The target is a DUF192 domain-containing protein from Parasutterella.

Target sequence: MKKTSIALLSALWFSGLCQAADFVTLQFGNKTIKAEVAISAAERQKGLMFRTSMAKDHGMLFIMDGEESACMWMKNTKIPLSVAFIDAFGKIINIEDMEPETTDIHCSRAPAKYALEMNKGWFGALDPAKQYEVKGLPLKSVLTY

Starting minibinder: RYLSFDDPAMIEELRERMKKLKNPALRERAEEVYRRFQEAEEEGNVREANRLFVELIRILNKQ

Here is the predicted structure of the unmutated complex.
């Protein structure tokens, strides 16, 4: 077995490259957050269901396969959330507040590459007069190796 | 959590909501959009099917 094959098998499988939670750091101007990543279909469908709390500056970043109209709901979701739909350039398309355990469906107003869920009201701390370009948004291929 | 038209349970949920629409004009529009969605699916036109899925949701979100 060549050393390149060993590096593929031994170092990458469990050696801290893919720790207990895949997360990214995102920046909104001077504010930063940590986001758990939902990249597979199963992860996106589960989302933040059944969780009872989330740290103030933590969230979940949903990564779509391409740019597409995206919809969400709060079935089985106990934490009050806000979602920002974000295009491939990192620009926020629209923000929706979502109530726990509801089945109202919330959709992006234009094709989105990402959706970011935060505790409800988190985006209200942003300056509404600014056009934020969200920094740190990963490409799907970088996260999957 | 994210919603997809390839989830049969979601499709059934939308159909149940269509039946509960009280405004006849919205119901007629929703049925037309649903029919076009089924046609797009059958043709393998995934982009159009997704657009119509989202359009159906927007109709159902109206009063």
């Amino acid at each position: 077995m060549k050393k390149t094959s060993i590096a593929l098998l031994s170092a990458l499988w469990f050696s801290g490259l893919c720790q207990a939670a895949d997360f990214v750091t995102l920046q909104f101007g001077n504010k930063t957050i940590k986001a758990e990543v939902a990249i597979s279909a199963a992860e996106r469908q589960k989302g933040l269901m059944f969780r009872t709390s989330m740290a103030k500056d933590h969230g979940m970043l949903f990564i779509m396969d391409g740019e597409e109209s995206a919809c969400m709901w709060m079935k089985n979701t106990k934490i009050p959330l806000s979602v920002a739909f974000i295009d491939a350039f990192g620009k926020i398309i629209n923000i929706e507040d979502m109530e726990p355990e509801t089945t109202d469906i919330h959709c992006s107003r234009a094709p989105a590459k990402y959706a970011l869920e935060m505790n409800k009201g988190w985006f209200g701390a942003l300056d509404p007069a600014k056009q934020y370009e969200v920094k740190g948004l990963p490409l799907k291929s970088v996260l999957t190796y | 959590r994210y919603l997809s038209f390839d989830d049969p349970a979601m499709i059934e949920e939308l159909r149940e909501r269509m039946k509960k629409l009280k405004n006849p004009a919205l119901r007629e529009r929703a049925e037309e959009v649903y029919r076009r969605f089924q046609e797009a699916e059958e043709e393998g036109n995934v982009r159009e099917a997704n657009r119509l899925f989202v359009e159906l949701i927007r109709i159902l979100n109206k009063q």

Nothing here is measured in a lab: every structure and outcome is a computer model's prediction.

Problem: What does p.Val54Asp do in the binder's third helix?

Solution: The design is far less likely to bind, by the model, than the parent sequence, meaning the best so far. Val54 rests against the target's Ser69 and Cys71, while the aspartate version cannot be placed reliably. A charge is probably costly to bury here. The replacement is dropped.

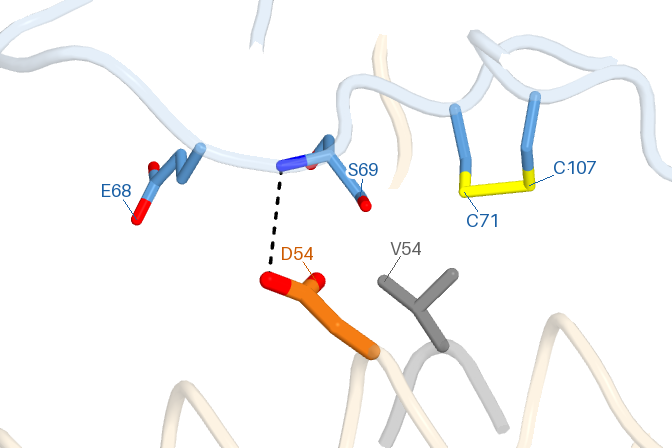
Binder p.Val54Asp near target Ser69 and Cys71, with the old side chain gray, the new one orange and the target's residues blue. Dashes in these pictures mark polar contacts in a single prediction; some don't hold up in repeat predictions, and the text doesn't count them.

Problem: How does p.Tyr2Met, in the N-terminal loop, fare with p.Val54Gln?

Solution: The modelled interface deteriorates, and both are discarded. Tyr2 lies among the target's Arg44, Phe62, Met64, Ala70 and Met72 and hydrogen-bonds to Glu68. The new docking is uncertain, so either the lost ring or the polar glutamine could be responsible.

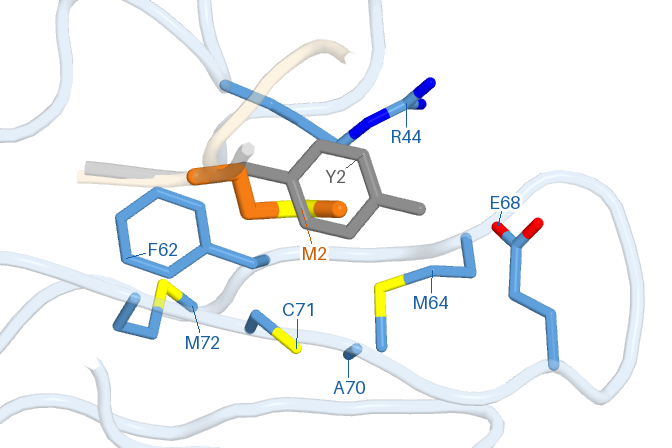
Binder p.Tyr2Met near target Phe62, Met64 and Met72.

Problem: What follows from p.Arg1Gly, at the binder's tip?

Solution: The modelled interface holds about level. Arg1 touches the target's Gln45, Met49 and Trp73 and hydrogen-bonds to the Gln45 backbone. Glycine keeps only the main-chain bond to Trp73, suggesting that the arginine side chain is dispensable. The parent sequence stays.

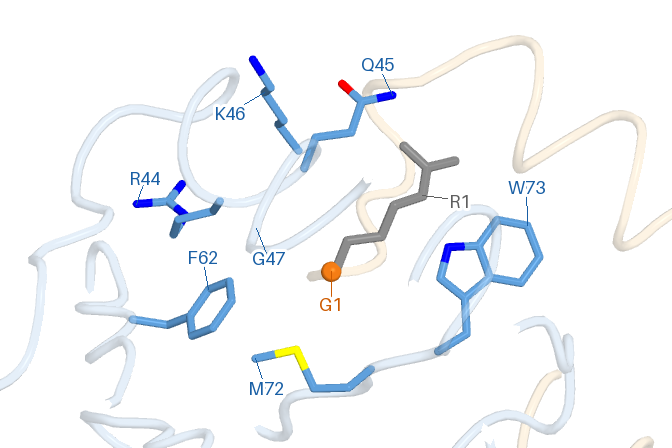
Binder p.Arg1Gly near target Gln45 and Trp73.

Problem: What about p.Arg17Ser in the first helix with p.Arg58Lys in the third?

Solution: Binding is less likely, by the model, so neither is kept. Arg17 hydrogen-bonds to the target's Thr103 and leans on Ile105, while Arg58 bonds to the target's Ser108 backbone. Serine lacks arginine's reach and lysine its forked tip, but with no dependable new structure, their effects cannot be separated.

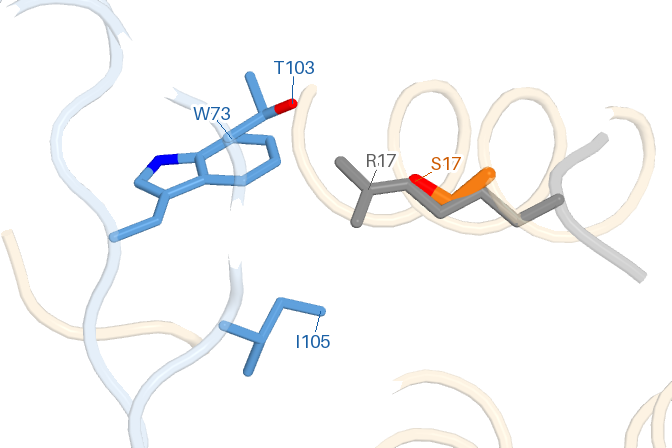
Binder p.Arg17Ser near target Thr103 and Ile105.

Problem: How does the third helix take p.Asn50His?

Solution: The modelled interface improves. Asn50 only grazes the target's Glu68 and Ser69, whereas histidine settles against Glu68 and hydrogen-bonds to the Ser69 backbone. The binder's Arg58 also gains a bond to Ser69. A larger, still polar side chain seems to suit this target loop, and His50 joins the parent sequence.

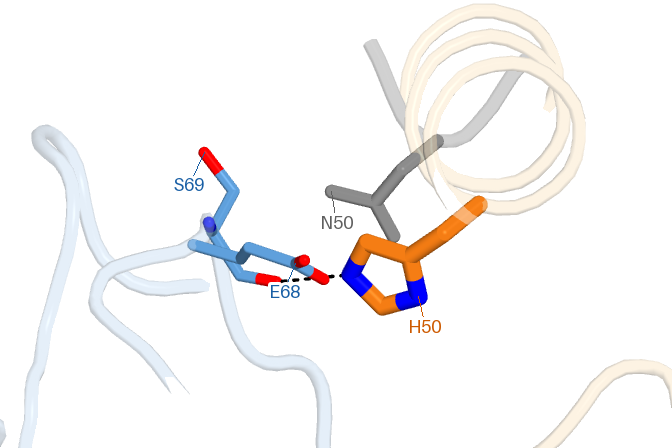
Binder p.Asn50His near target Glu68 and Ser69.

Problem: What happens when p.Arg1Lys accompanies p.Asn61Arg, near the end of the third helix?

Solution: The modelled interface deteriorates sharply, leaving no trustworthy docking, and the pair is dropped. Asn61 hydrogen-bonds to the backbone of the target's Ile105, where arginine may be too long. Position 1 tolerates glycine, which points suspicion at Arg61 without settling the matter.

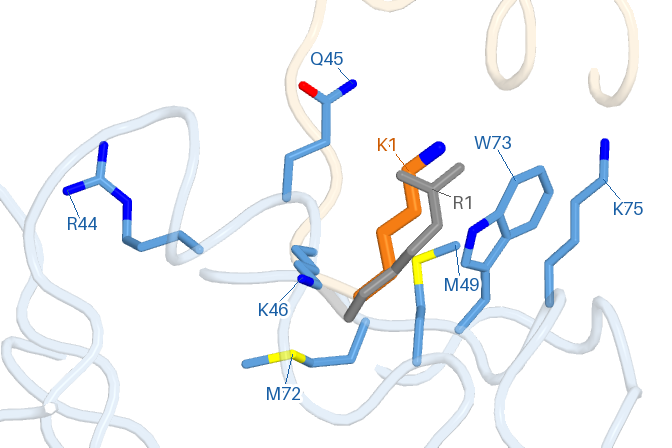
Binder p.Arg1Lys near target Gln45, Met49 and Trp73.

Problem: What do p.Ala9Glu and p.Lys20Ala do in the first helix?

Solution: The design is about as likely to bind, by the model, and the parent sequence stands. Neither original residue holds the target consistently, nor does Ala20. Glu9 forms a salt bridge with the target's Lys75, but exposed charge pairs often add little because water competes for them.

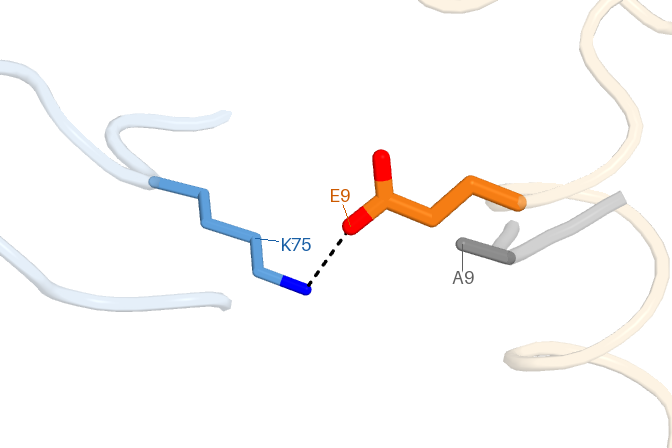
Binder p.Ala9Glu near target Lys75.

Problem: How does the N-terminal loop respond to p.Arg1Tyr and p.Tyr2Asp?

Solution: By the model, binding becomes much less likely, and both are rejected. No reliable structure emerges. Aspartate looks poorly suited to Tyr2's oily site around the target's Phe62, Met64 and Met72, though a bulky Tyr1 could also interfere.

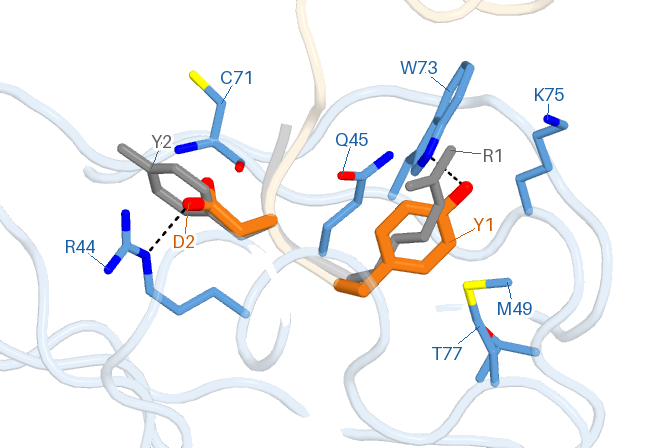
Binder p.Arg1Tyr and p.Tyr2Asp near target Arg44, Gln45 and Trp73.

Problem: What does p.Arg1Gly do alongside p.Met10Val in the first helix?

Solution: The modelled interface improves greatly, and both enter the parent sequence. Gly1 again keeps just its backbone bond to the target's Trp73, and Val10 touches that ring as methionine does. The binder's Arg51 now meets the target's Glu68. Compact valine may fit better, but it is never tried alone, and glycine's neutral result predates His50, so the credit stays with the pair.

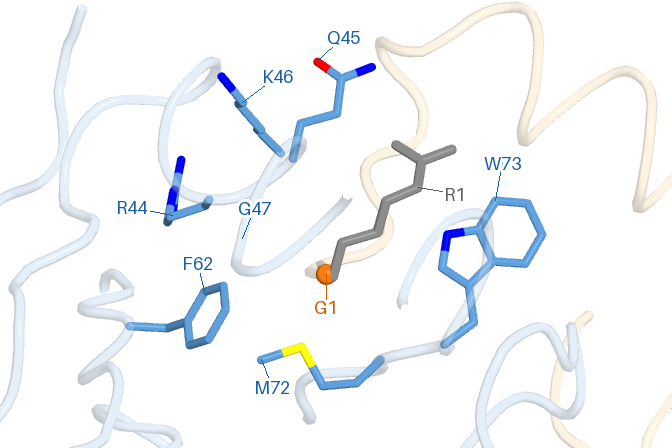
Binder p.Arg1Gly near target Gln45 and Trp73.

Problem: What is the effect of p.Ala9Met?

Solution: The modelled interface is essentially unchanged. Methionine brushes the target's Lys75, where alanine makes no lasting contact, and the binder's Phe5 meets the target's Tyr145. These additions appear peripheral, and Ala9 stays.

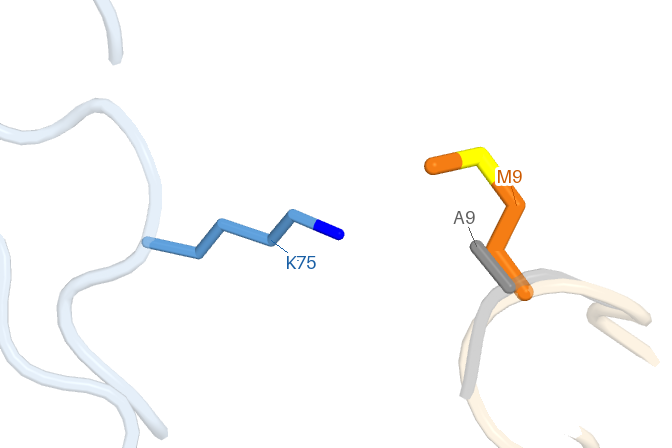
Binder p.Ala9Met near target Lys75.

Problem: How does p.Leu56Ala, in the third helix, play out?

Solution: The design is less likely to bind, by the model. Neither side chain engages the target. Elsewhere, the binder's Arg17 loses a bond to the target's Thr103, Glu13 gains one, and Arg51 leaves the target's Glu68. Leucine may brace the binder's own fold, and it is retained.

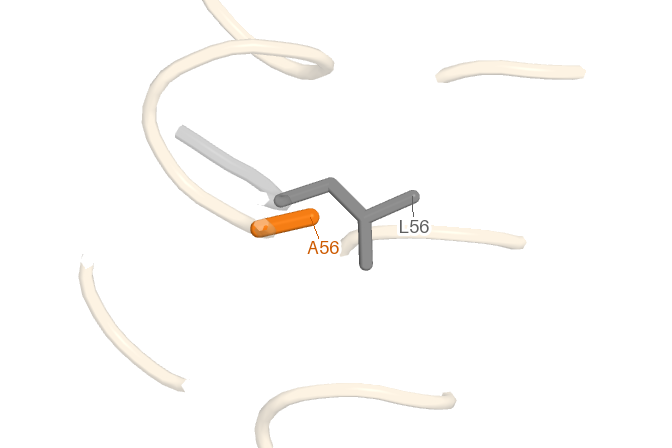
Binder p.Leu56Ala, with no target residue close enough to draw.

Problem: What comes of p.Ser4Ala in the N-terminal loop with p.Lys19Gln in the first helix?

Solution: The design is more likely to bind, by the model, and becomes the parent sequence. Neither position is in regular contact with the target before or after, so contacts do not explain the gain.

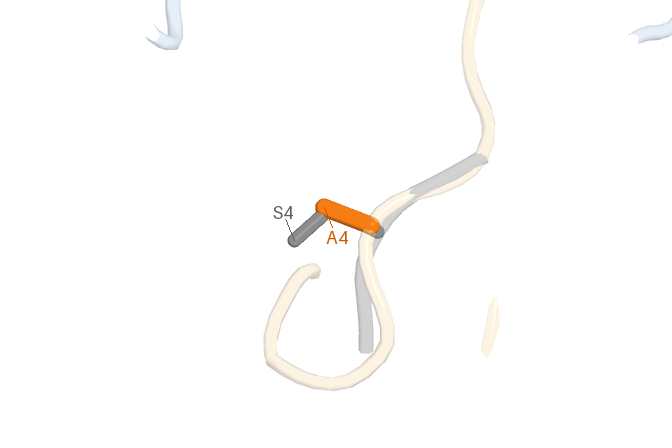
Binder p.Ser4Ala, with no target residue close enough to draw.

Problem: How does p.Phe5Tyr, in the same loop, combine with p.Asn61Met?

Solution: The modelled interface deteriorates, and neither is adopted. Position 5 has no persistent target contact with either ring. Methionine gives up Asn61's hydrogen bond to the target's Ile105 and merely skims Ile105 and Cys107, a plausible cause, although tyrosine may contribute.

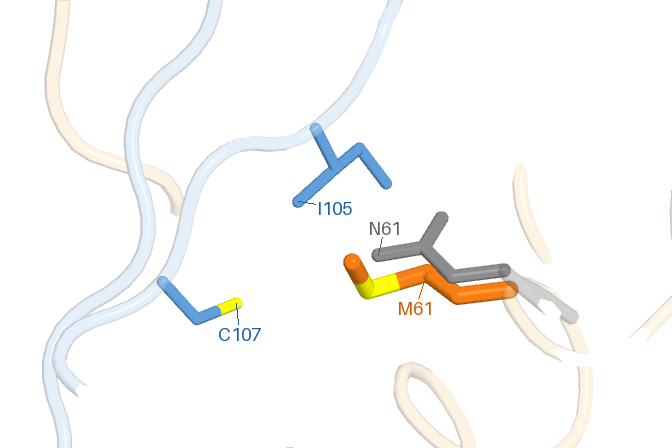
Binder p.Asn61Met near target Ile105 and Cys107.

Problem: And p.Asn61Leu on its own?

Solution: Binding is far less likely, by the model. Leucine also loses the bond and only grazes the target's Ile105 and Cys107, while the binder's Val54 slips off the target's Ser69. Taken with the arginine and methionine designs, this suggests that the site needs a short hydrogen-bonding side chain. Asn61 remains.

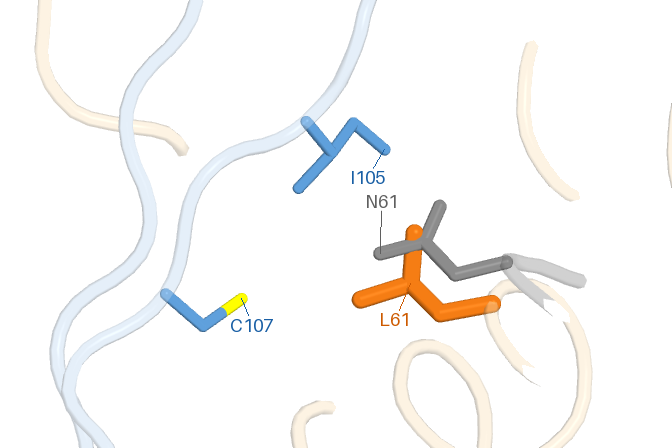
Binder p.Asn61Leu near target Ile105 and Cys107.

Problem: What does p.Arg17Asn do?

Solution: The modelled interface deteriorates markedly. Arginine bonds to both the side chain and backbone of the target's Thr103, while asparagine, like serine, is probably too short. The binder's Glu13 picks up Thr103 and its Ile57 meets the target's Cys107, apparently without compensating. Arg17 is kept.

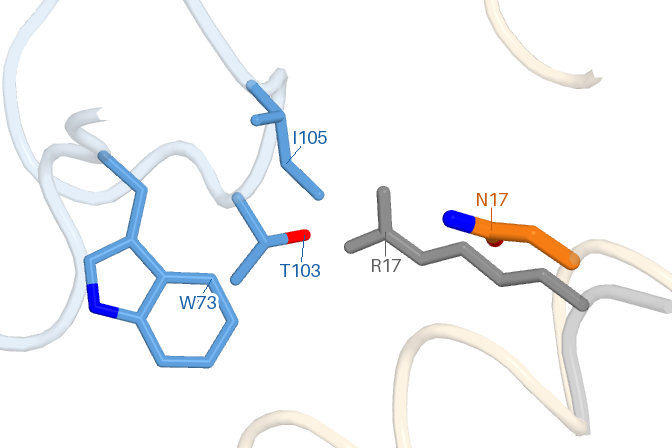
Binder p.Arg17Asn near target Thr103 and Ile105.

Problem: How does p.Ile57Leu fare in the third helix?

Solution: The design is much less likely to bind, by the model, so Ile57 stays. Isoleucine spans the target's Cys71 and Ile105, but leucine holds only Cys71. The binder's Asn61 now presses against Ile105, and its Val54 loses the target's Ser69. The two side chains are isomers, so branching seems to matter.

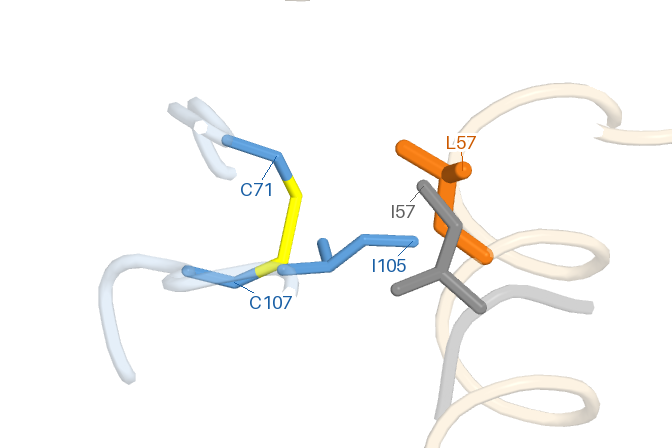
Binder p.Ile57Leu near target Cys71 and Ile105.

Problem: What happens when p.Tyr2Asp is paired with p.Arg51Asp in the third helix?

Solution: The modelled interface deteriorates steeply, and both are discarded. The binder shifts, with Asp2 leaving the tyrosine's site for the target's Gln45, Met49 and Trp73. The binder's Gly1 and Leu3 trade their backbone partners, target Trp73 and Cys71, for Leu48 and Arg44. Asp51 loses arginine's contact with the target's Glu68, which may repel it. Either replacement could drive the decline.

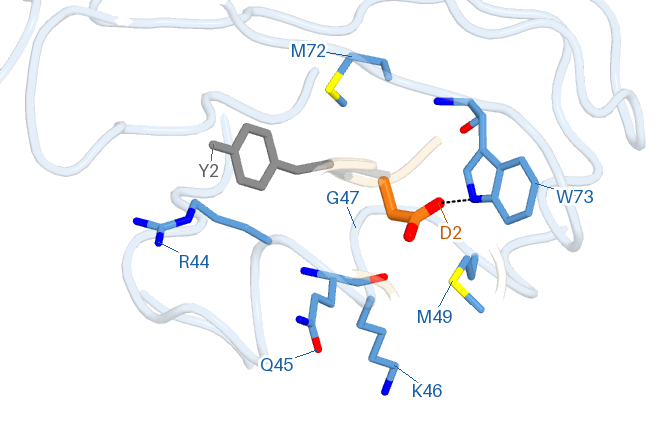
Binder p.Tyr2Asp near target Gln45, Met49 and Trp73.

The best design carries p.Arg1Gly, p.Ser4Ala, p.Met10Val, p.Lys19Gln and p.Asn50His. By the model, it is far more likely to bind than the starting sequence, and its interface is confidently predicted.

Final sequence: GYLAFDDPAVIEELRERMQKLKNPALRERAEEVYRRFQEAEEEGNVREAHRLFVELIRILNKQ

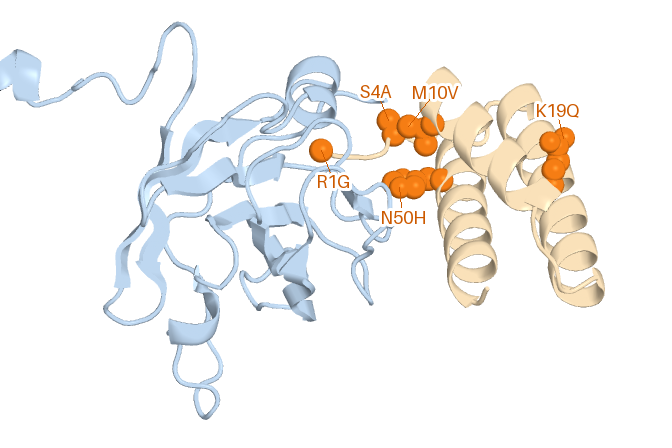
The final complex, with the target pale blue, the binder pale orange and side chains that differ from the start as orange spheres.

The predictions favor a binder whose first three residues pair their backbones with the target's Trp73, Arg44 and Cys71. Glycine suffices at position 1, Tyr2 fills the site around the target's Phe62, Met64 and Met72, and Leu3 covers its Cys71, Trp73 and Ile105. In the first helix, they favor a long hydrogen-bond donor, Arg17, reaching the target's Thr103, and Val10 in combination with Gly1.

In the third helix, they favor branched, nonpolar Val54 and Ile57 over the target's Ser69, Cys71 and Ile105, with Asn61 bonding to the Ile105 backbone. The binder's His50, Arg47, Arg51 and Arg58 supply polar or positive partners for the target's Glu67, Glu68 and Ser69. The changes to avoid, by the model, are aspartate at 54 and probably 2, shorter side chains at 17, leucine at 57, greasy or long side chains at 61, and trimming Leu56.